User: The target is a GIN domain-containing protein from Hyphomicrobiales, possibly just one domain of it, and the binder is a nanobody.

Target sequence: MNIKGSGNSSATGIADAVNLSISGSGEARFEGLTAQSATVKIRGSGDAKVTAKVDADVSISGSGNVELSGHPAMRRAEIKGNGRIVQVP

Starting nanobody: QVQLVETGGGLVQPGGSLKLSCAASGSDISIQPSGWYRQAPGKQRELVATMYDDGSTYSEDSVKGRFTISRDNAKNTVYLQMNSLKPEDTAVYYCNALIRGRGTELYWGQGTQVTVSS

Folding the sequences together gives this model.
Amino acid sequence: MNIKGSGNSSATGIADAVNLSISGSGEARFEGLTAQSATVKIRGSGDAKVTAKVDADVSISGSGNVELSGHPAMRRAEIKGNGRIVQVP
Amino acid sequence: QVQLVETGGGLVQPGGSLKLSCAASGSDISIQPSGWYRQAPGKQRELVATMYDDGSTYSEDSVKGRFTISRDNAKNTVYLQMNSLKPEDTAVYYCNALIRGRGTELYWGQGTQVTVSS
Repeated sequence: MNIKGSGNSSATGIADAVNLSISGSGEARFEGLTAQSATVKIRGSGDAKVTAKVDADVSISGSGNVELSGHPAMRRAEIKGNGRIVQVP
Repeated sequence: QVQLVETGGGLVQPGGSLKLSCAASGSDISIQPSGWYRQAPGKQRELVATMYDDGSTYSEDSVKGRFTISRDNAKNTVYLQMNSLKPEDTAVYYCNALIRGRGTELYWGQGTQVTVSS
């Protein structure tokens, strides 16, 4: 899923993998989509909420935030800027 | 230069206890909530316990009630208290943490061996 500008997207269900890219200030509300693996890239100030059961890869350039549920193993994580990655129950 | 280092592993009898430490070194850094993982021979690394951003914790079912993750922010150190150890807990234990300094990046320790045997 690619979100550009200020668009919003949401999803629910079950997936093997979620690949999410946000450029700009858009929002992805995918916490209800239970995936095994998640890859999340944010460039800008967009936000993502995702659930992954097995692993996650997160990269943020800018002030965007990623909220992770499901206790995934963090394979790779980096933030360039003032963004945040948080794990939530 | 930032490093994570695990200590406290060793050989212990079944029913015994160990406390693992994972310390971050460096100046002007803060350790974020982190996790403990283990890898038994021939198996993939698995999550054992983690701490959420609000300070609450999670432990895997196989260790729930026996292992407790905690942290000391002043020392940039995360702990794993391991009680009632069983032979099944034998593994190399790793910590990881998202560490904020000049940038923010995920770090892993080198691992510490825990062996539970009679």

How does the starting design sit?

Expert: All structures here are computed, and every verdict on binding is a prediction from a modelled interface, not a measurement. Numbering is sequential along each chain, not by an antibody scheme.

The nanobody covers the target's C-terminal strands and loops. In CDR3, Thr104 and Leu106 form backbone hydrogen bonds with the target's Ile79 and Ala77, while Leu98 rests on Ile85 and Arg100 bonds to the backbone of Gly83. In CDR2, Tyr52 and Tyr58 meet the target's His71, and Asp53 forms a salt bridge with Arg84. Framework residues Tyr37 and Leu47 touch the target's Ala73 and His71, respectively.

User: What does Y52V do?

Expert: The binder's Tyr52 hydrogen-bonds to the target's His71 and lies against it, Gln87, Val88 and Pro89. With valine, the design is less likely to bind, by the model. The mutant has no reliable pose, so its contacts are unknown, but valine plausibly lacks the reach and the hydroxyl to do tyrosine's job. The starting design remains the incumbent, the best so far.

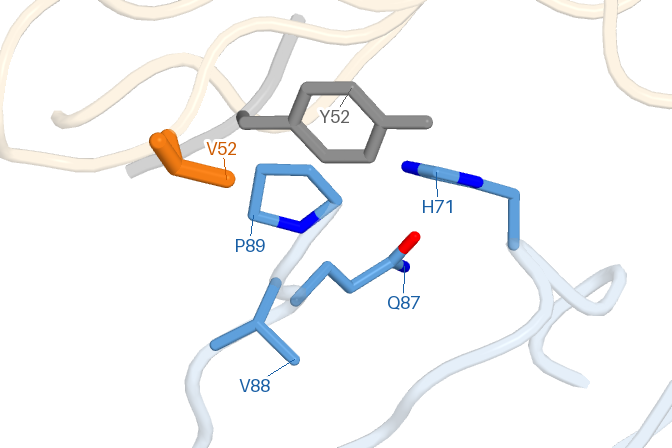
Y52V beside the target's His71, Gln87, Val88 and Pro89, with the old side chain gray, the new one orange and target residues blue. These views use one predicted model apiece and draw its polar contacts as dashes; the text follows the consensus of the predictions, so the two can differ.

User: And P33F, in CDR1?

Expert: Pro33 has no consistent contact with the target. The model rates this mutant more likely to bind, and it becomes the incumbent. Phe33 nestles against the target's Met74, Ile85 and Gln87, probably covering greasy surface that proline leaves open. The binder's Asn96 and Trp108 also gain hydrogen bonds to the backbone of Met74 and Arg75, respectively. Meanwhile Tyr52 leaves the target's Val88, and Asp53 loses its contacts with Val86 and Gln87.

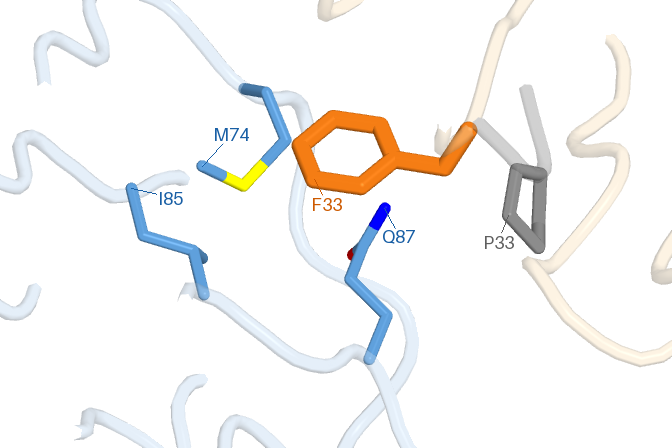
P33F with the target's Met74, Ile85 and Gln87.

User: How does D53S fare?

Expert: Asp53 holds the salt bridge to the target's Arg84. Predicted binding is essentially unchanged, so the incumbent keeps aspartate. Ser53 gives up the charge pair but touches Val86 and hydrogen-bonds to the backbone of Gln87. Either these contacts offset the loss, or the salt bridge contributes little.

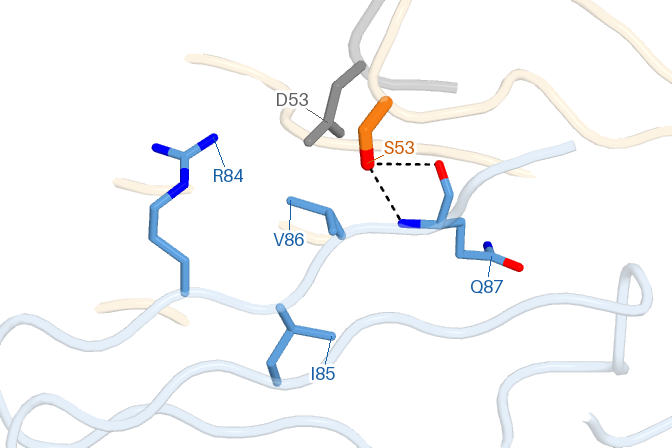
D53S with the target's Arg84, Ile85, Val86 and Gln87.

User: What about L106F?

Expert: Leu106 lies along the target's Met74, Arg75, Arg76 and Ala77, and pairs with the Ala77 backbone. Phenylalanine makes the design far less likely to bind in the model, and leucine stays. No dependable pose emerges. One possibility is that the larger, rigid ring cannot fit while the two backbones remain paired.

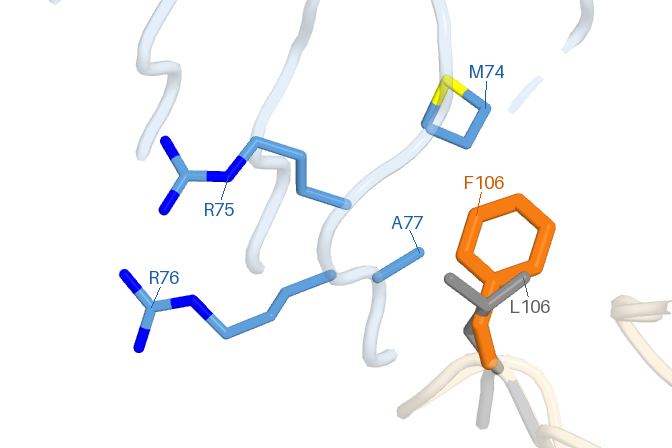
L106F laid onto the earlier design's pose, with the target's Met74, Arg75, Arg76 and Ala77.

User: What happens with Y52Q?

Expert: In the incumbent, Tyr52 bonds to the target's His71 and leans on it, Gln87 and Pro89. This mutant is predicted to be less likely to bind and is set aside. Gln52 touches Gln87 and bonds to its backbone but loses His71 and Pro89, and the binder's Phe33 slips off Gln87. A new hydrogen bond apparently does not replace what the tyrosine provides.

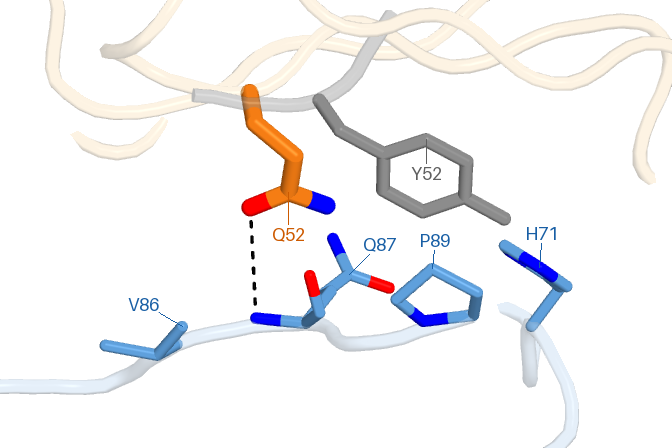
Y52Q with the target's His71, Val86, Gln87 and Pro89.

User: What does the model make of G103P?

Expert: Gly103, in CDR3, has no lasting contact with the target. Proline there makes binding more likely, by the model, and joins Phe33 in the incumbent. Its ring rests against the target's Glu78 and Lys80. Proline also restricts the backbone, so it may steady the loop just before Thr104 pairs with the target strand.

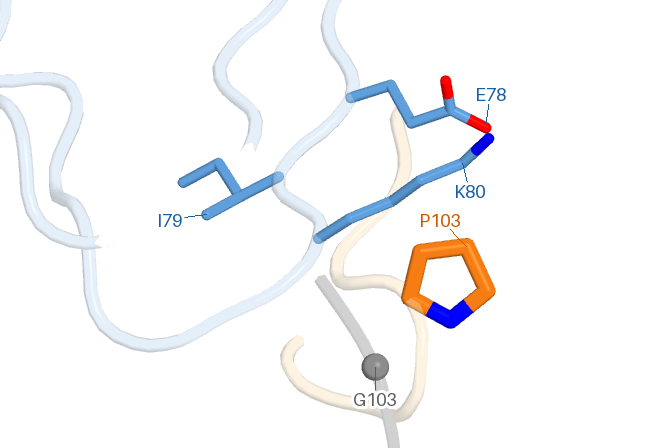
G103P with the target's Glu78, Ile79 and Lys80.

User: And E105D?

Expert: The binder's Glu105 sits close to the target's Glu78, one negative charge beside another. The mutant comes out less likely to bind in the prediction and is dropped. Asp105 still puts a negative charge near Glu78, so any repulsion presumably persists. The contacts do not show why the shorter acid does worse.

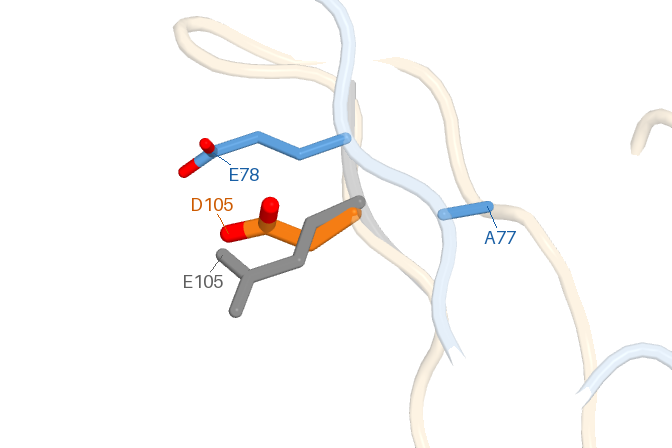
E105D with the target's Ala77 and Glu78.

User: How about E105Y?

Expert: This replaces the same glutamate beside the target's Glu78. By the model, the design is more likely to bind, so Tyr105 is carried forward with Phe33 and Pro103. The tyrosine lies against Glu78. It probably helps both by removing the like charge and by offering a broad surface to the glutamate's side chain.

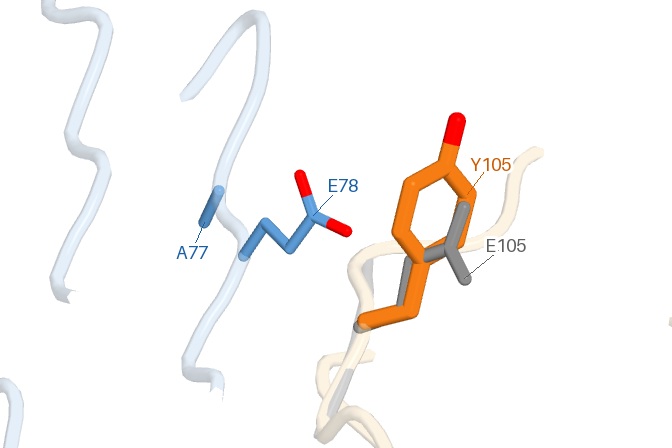
E105Y with the target's Ala77 and Glu78.

User: What comes of Y58E?

Expert: Tyr58 rests against the target's His71. Glutamate leaves the design much less likely to bind, by the model, and the incumbent stands. Glu58 still touches His71 and even gains a hydrogen bond to it. The likely lesson is that a ring against the histidine is worth more here than a polar bond, especially from a charged group that is costly to take out of water.

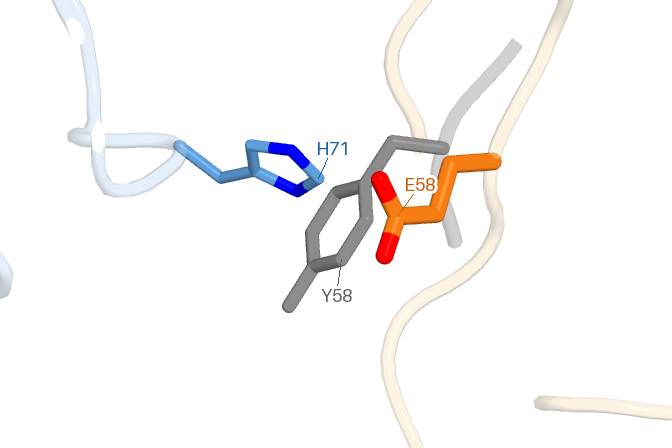
Y58E with the target's His71.

User: Where does L98V leave things?

Expert: In the incumbent, Leu98 only grazes the target's Ala77. The model finds the mutant far less likely to bind, so leucine is retained. Val98 grazes Ala77 too, and the differences appear elsewhere: the binder's Pro103 leaves Glu78, Leu106 leaves Arg75, and Trp108 loses its bond to the Arg75 backbone. This suggests that Leu98 supports the shape of CDR3 in a way the shorter valine cannot.

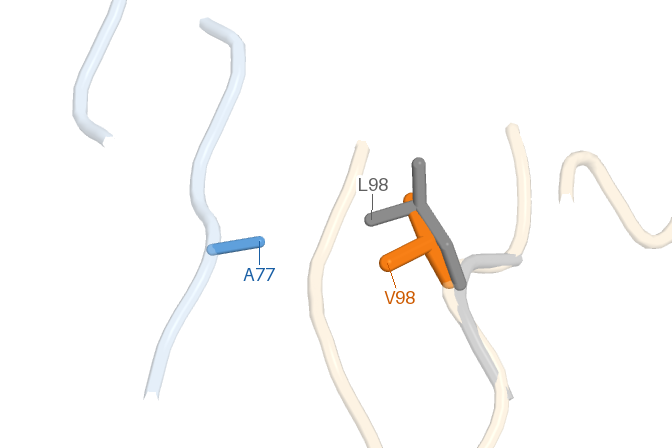
L98V with the target's Ala77.

User: What is the effect of T104R?

Expert: Thr104 lies against the target's Ile79, and their backbones are hydrogen-bonded. With arginine, binding is predicted to be much less likely, and the edit is not kept. Arg104 preserves both contacts and adds bonds to the backbone of the target's Gly81 and Gly83, while the binder's Pro103 loses Glu78. The contacts do not readily explain so large a drop, though compact, beta-branched threonine may suit a paired strand better.

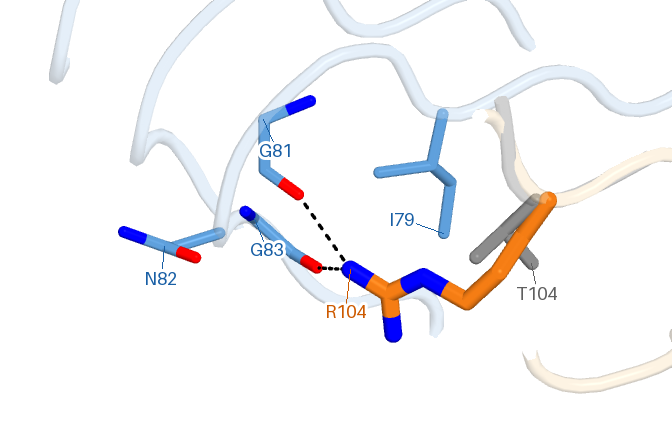
T104R with the target's Ile79, Gly81, Asn82 and Gly83.

User: And Y105L?

Expert: Tyr105 lies against the target's Glu78. The leucine mutant is less likely to bind than the incumbent, by the model, so tyrosine stays. Leu105 also touches Glu78 and is also uncharged. Avoiding the like charge therefore seems to be only part of tyrosine's advantage, with its flat ring or hydroxyl perhaps supplying the rest.

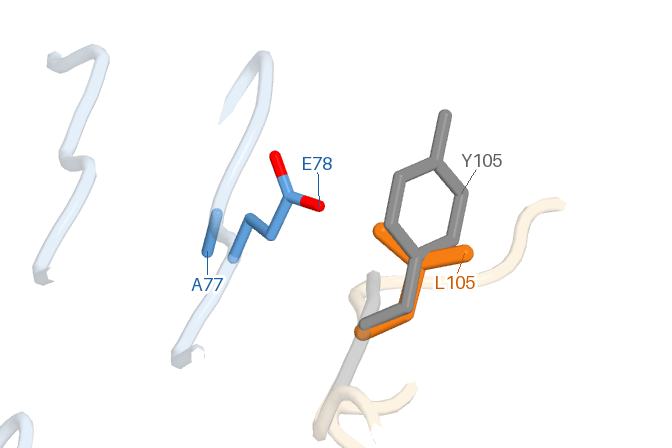
Y105L with the target's Ala77 and Glu78.

User: How does F33V turn out?

Expert: Phe33 now covers the target's Met74 and Ile85. The model judges the valine mutant far less likely to bind, and phenylalanine remains. Val33 merely brushes Gln87, and the binder's Tyr52 loses its hydrogen bond to His71. Like the original proline, valine is nonpolar but seems too small to reach the hydrophobic patch.

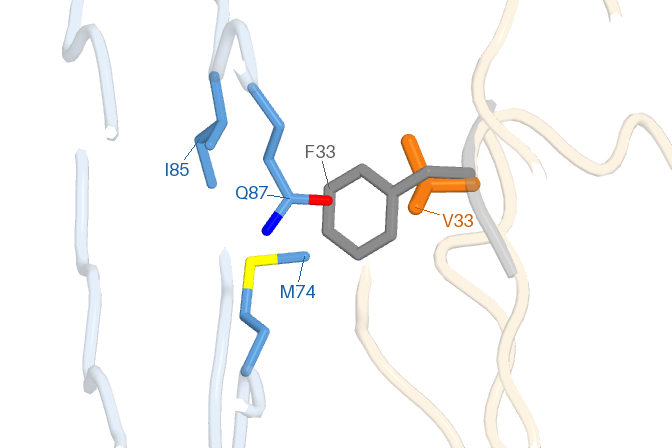
F33V with the target's Met74, Ile85 and Gln87.

User: What about Y52N?

Expert: Tyr52 currently bonds to the target's His71 and touches both it and Gln87. Asparagine makes the design much less likely to bind, according to the model, and is passed over. Asn52 bonds only to the Gln87 backbone. The binder's Leu47 picks up contact with His71, while Pro103 loses Lys80. As with glutamine, an amide appears to be a poor substitute for a tyrosine that engages the histidine.

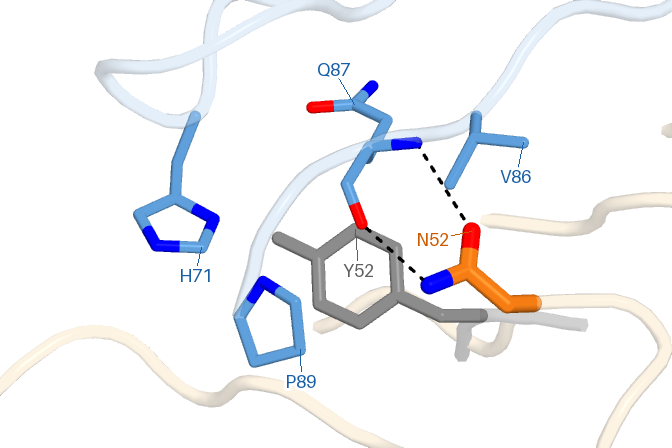
Y52N with the target's His71, Val86, Gln87 and Pro89.

User: What does Y58A do?

Expert: It removes the ring that Tyr58 sets against the target's His71. Binding becomes far less likely in the model, and the incumbent is unchanged. Ala58 hardly reaches the histidine. Since both alanine and glutamate fare badly, the missing aromatic surface is a better common explanation than charge.

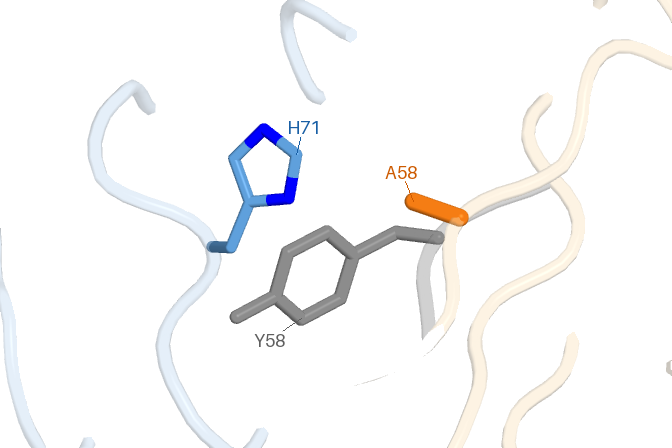
Y58A with the target's His71.

User: And Y52R?

Expert: The residue replaced is again Tyr52, with its bond to the target's His71 and its contact with His71 and Gln87. The prediction is that this mutant is less likely to bind, so tyrosine stays. Arg52 lies against Gln87 and Pro89, leaving the binder's Leu47 to touch His71. Arginine has length, but like both amides it misses the histidine, which probably accounts for the loss.

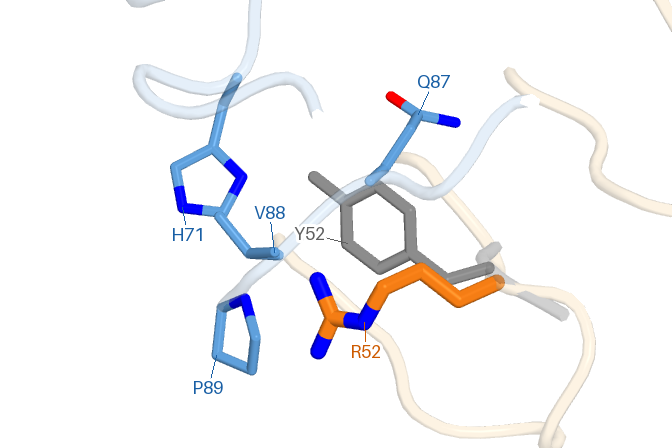
Y52R with the target's His71, Gln87, Val88 and Pro89.

User: Which design is best overall?

Expert: The incumbent carrying P33F, G103P and E105Y. By the model, it is far more likely to bind than the starting design, and its interface is predicted with confidence.

Final sequence: QVQLVETGGGLVQPGGSLKLSCAASGSDISIQFSGWYRQAPGKQRELVATMYDDGSTYSEDSVKGRFTISRDNAKNTVYLQMNSLKPEDTAVYYCNALIRGRPTYLYWGQGTQVTVSS

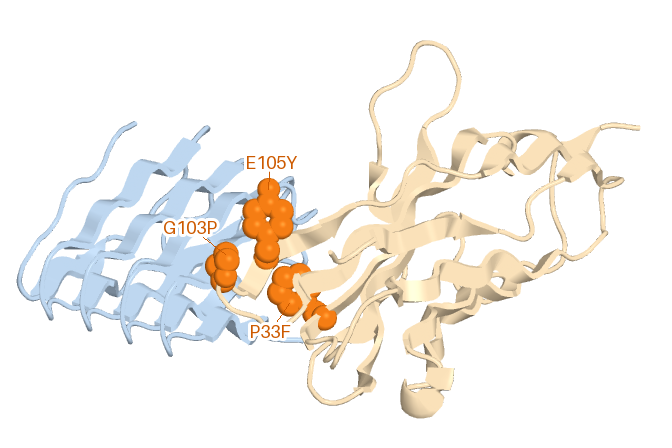
The whole final complex, with the target pale blue, the binder pale orange and the side chains that differ from the start as orange spheres.

User: What does this target want from a binder?

Expert: The predictions favor a CDR3 that pairs backbone to backbone with the target's Ala77 and Ile79, using threonine at binder position 104 and leucine at 106. Around that pairing, they favor Pro103 against the target's Glu78 and Lys80, Tyr105 against Glu78, and Leu98 as a probable support for the loop.

They also favor aromatic rings: the binder's Phe33 on the target's Met74 and Ile85, and Tyr52 and Tyr58 on His71. The binder's Tyr37, Asn96 and Trp108 add bonds to the target backbone at Met74 and Arg75, though no edit tests them. Position 53 accepts serine about as well as aspartate.

The changes to avoid, by the model, are an acid facing the target's Glu78, smaller side chains at binder positions 33 and 98, bulkier ones such as arginine at 104 or phenylalanine at 106, and giving up either tyrosine on the target's His71, even in exchange for a new hydrogen bond.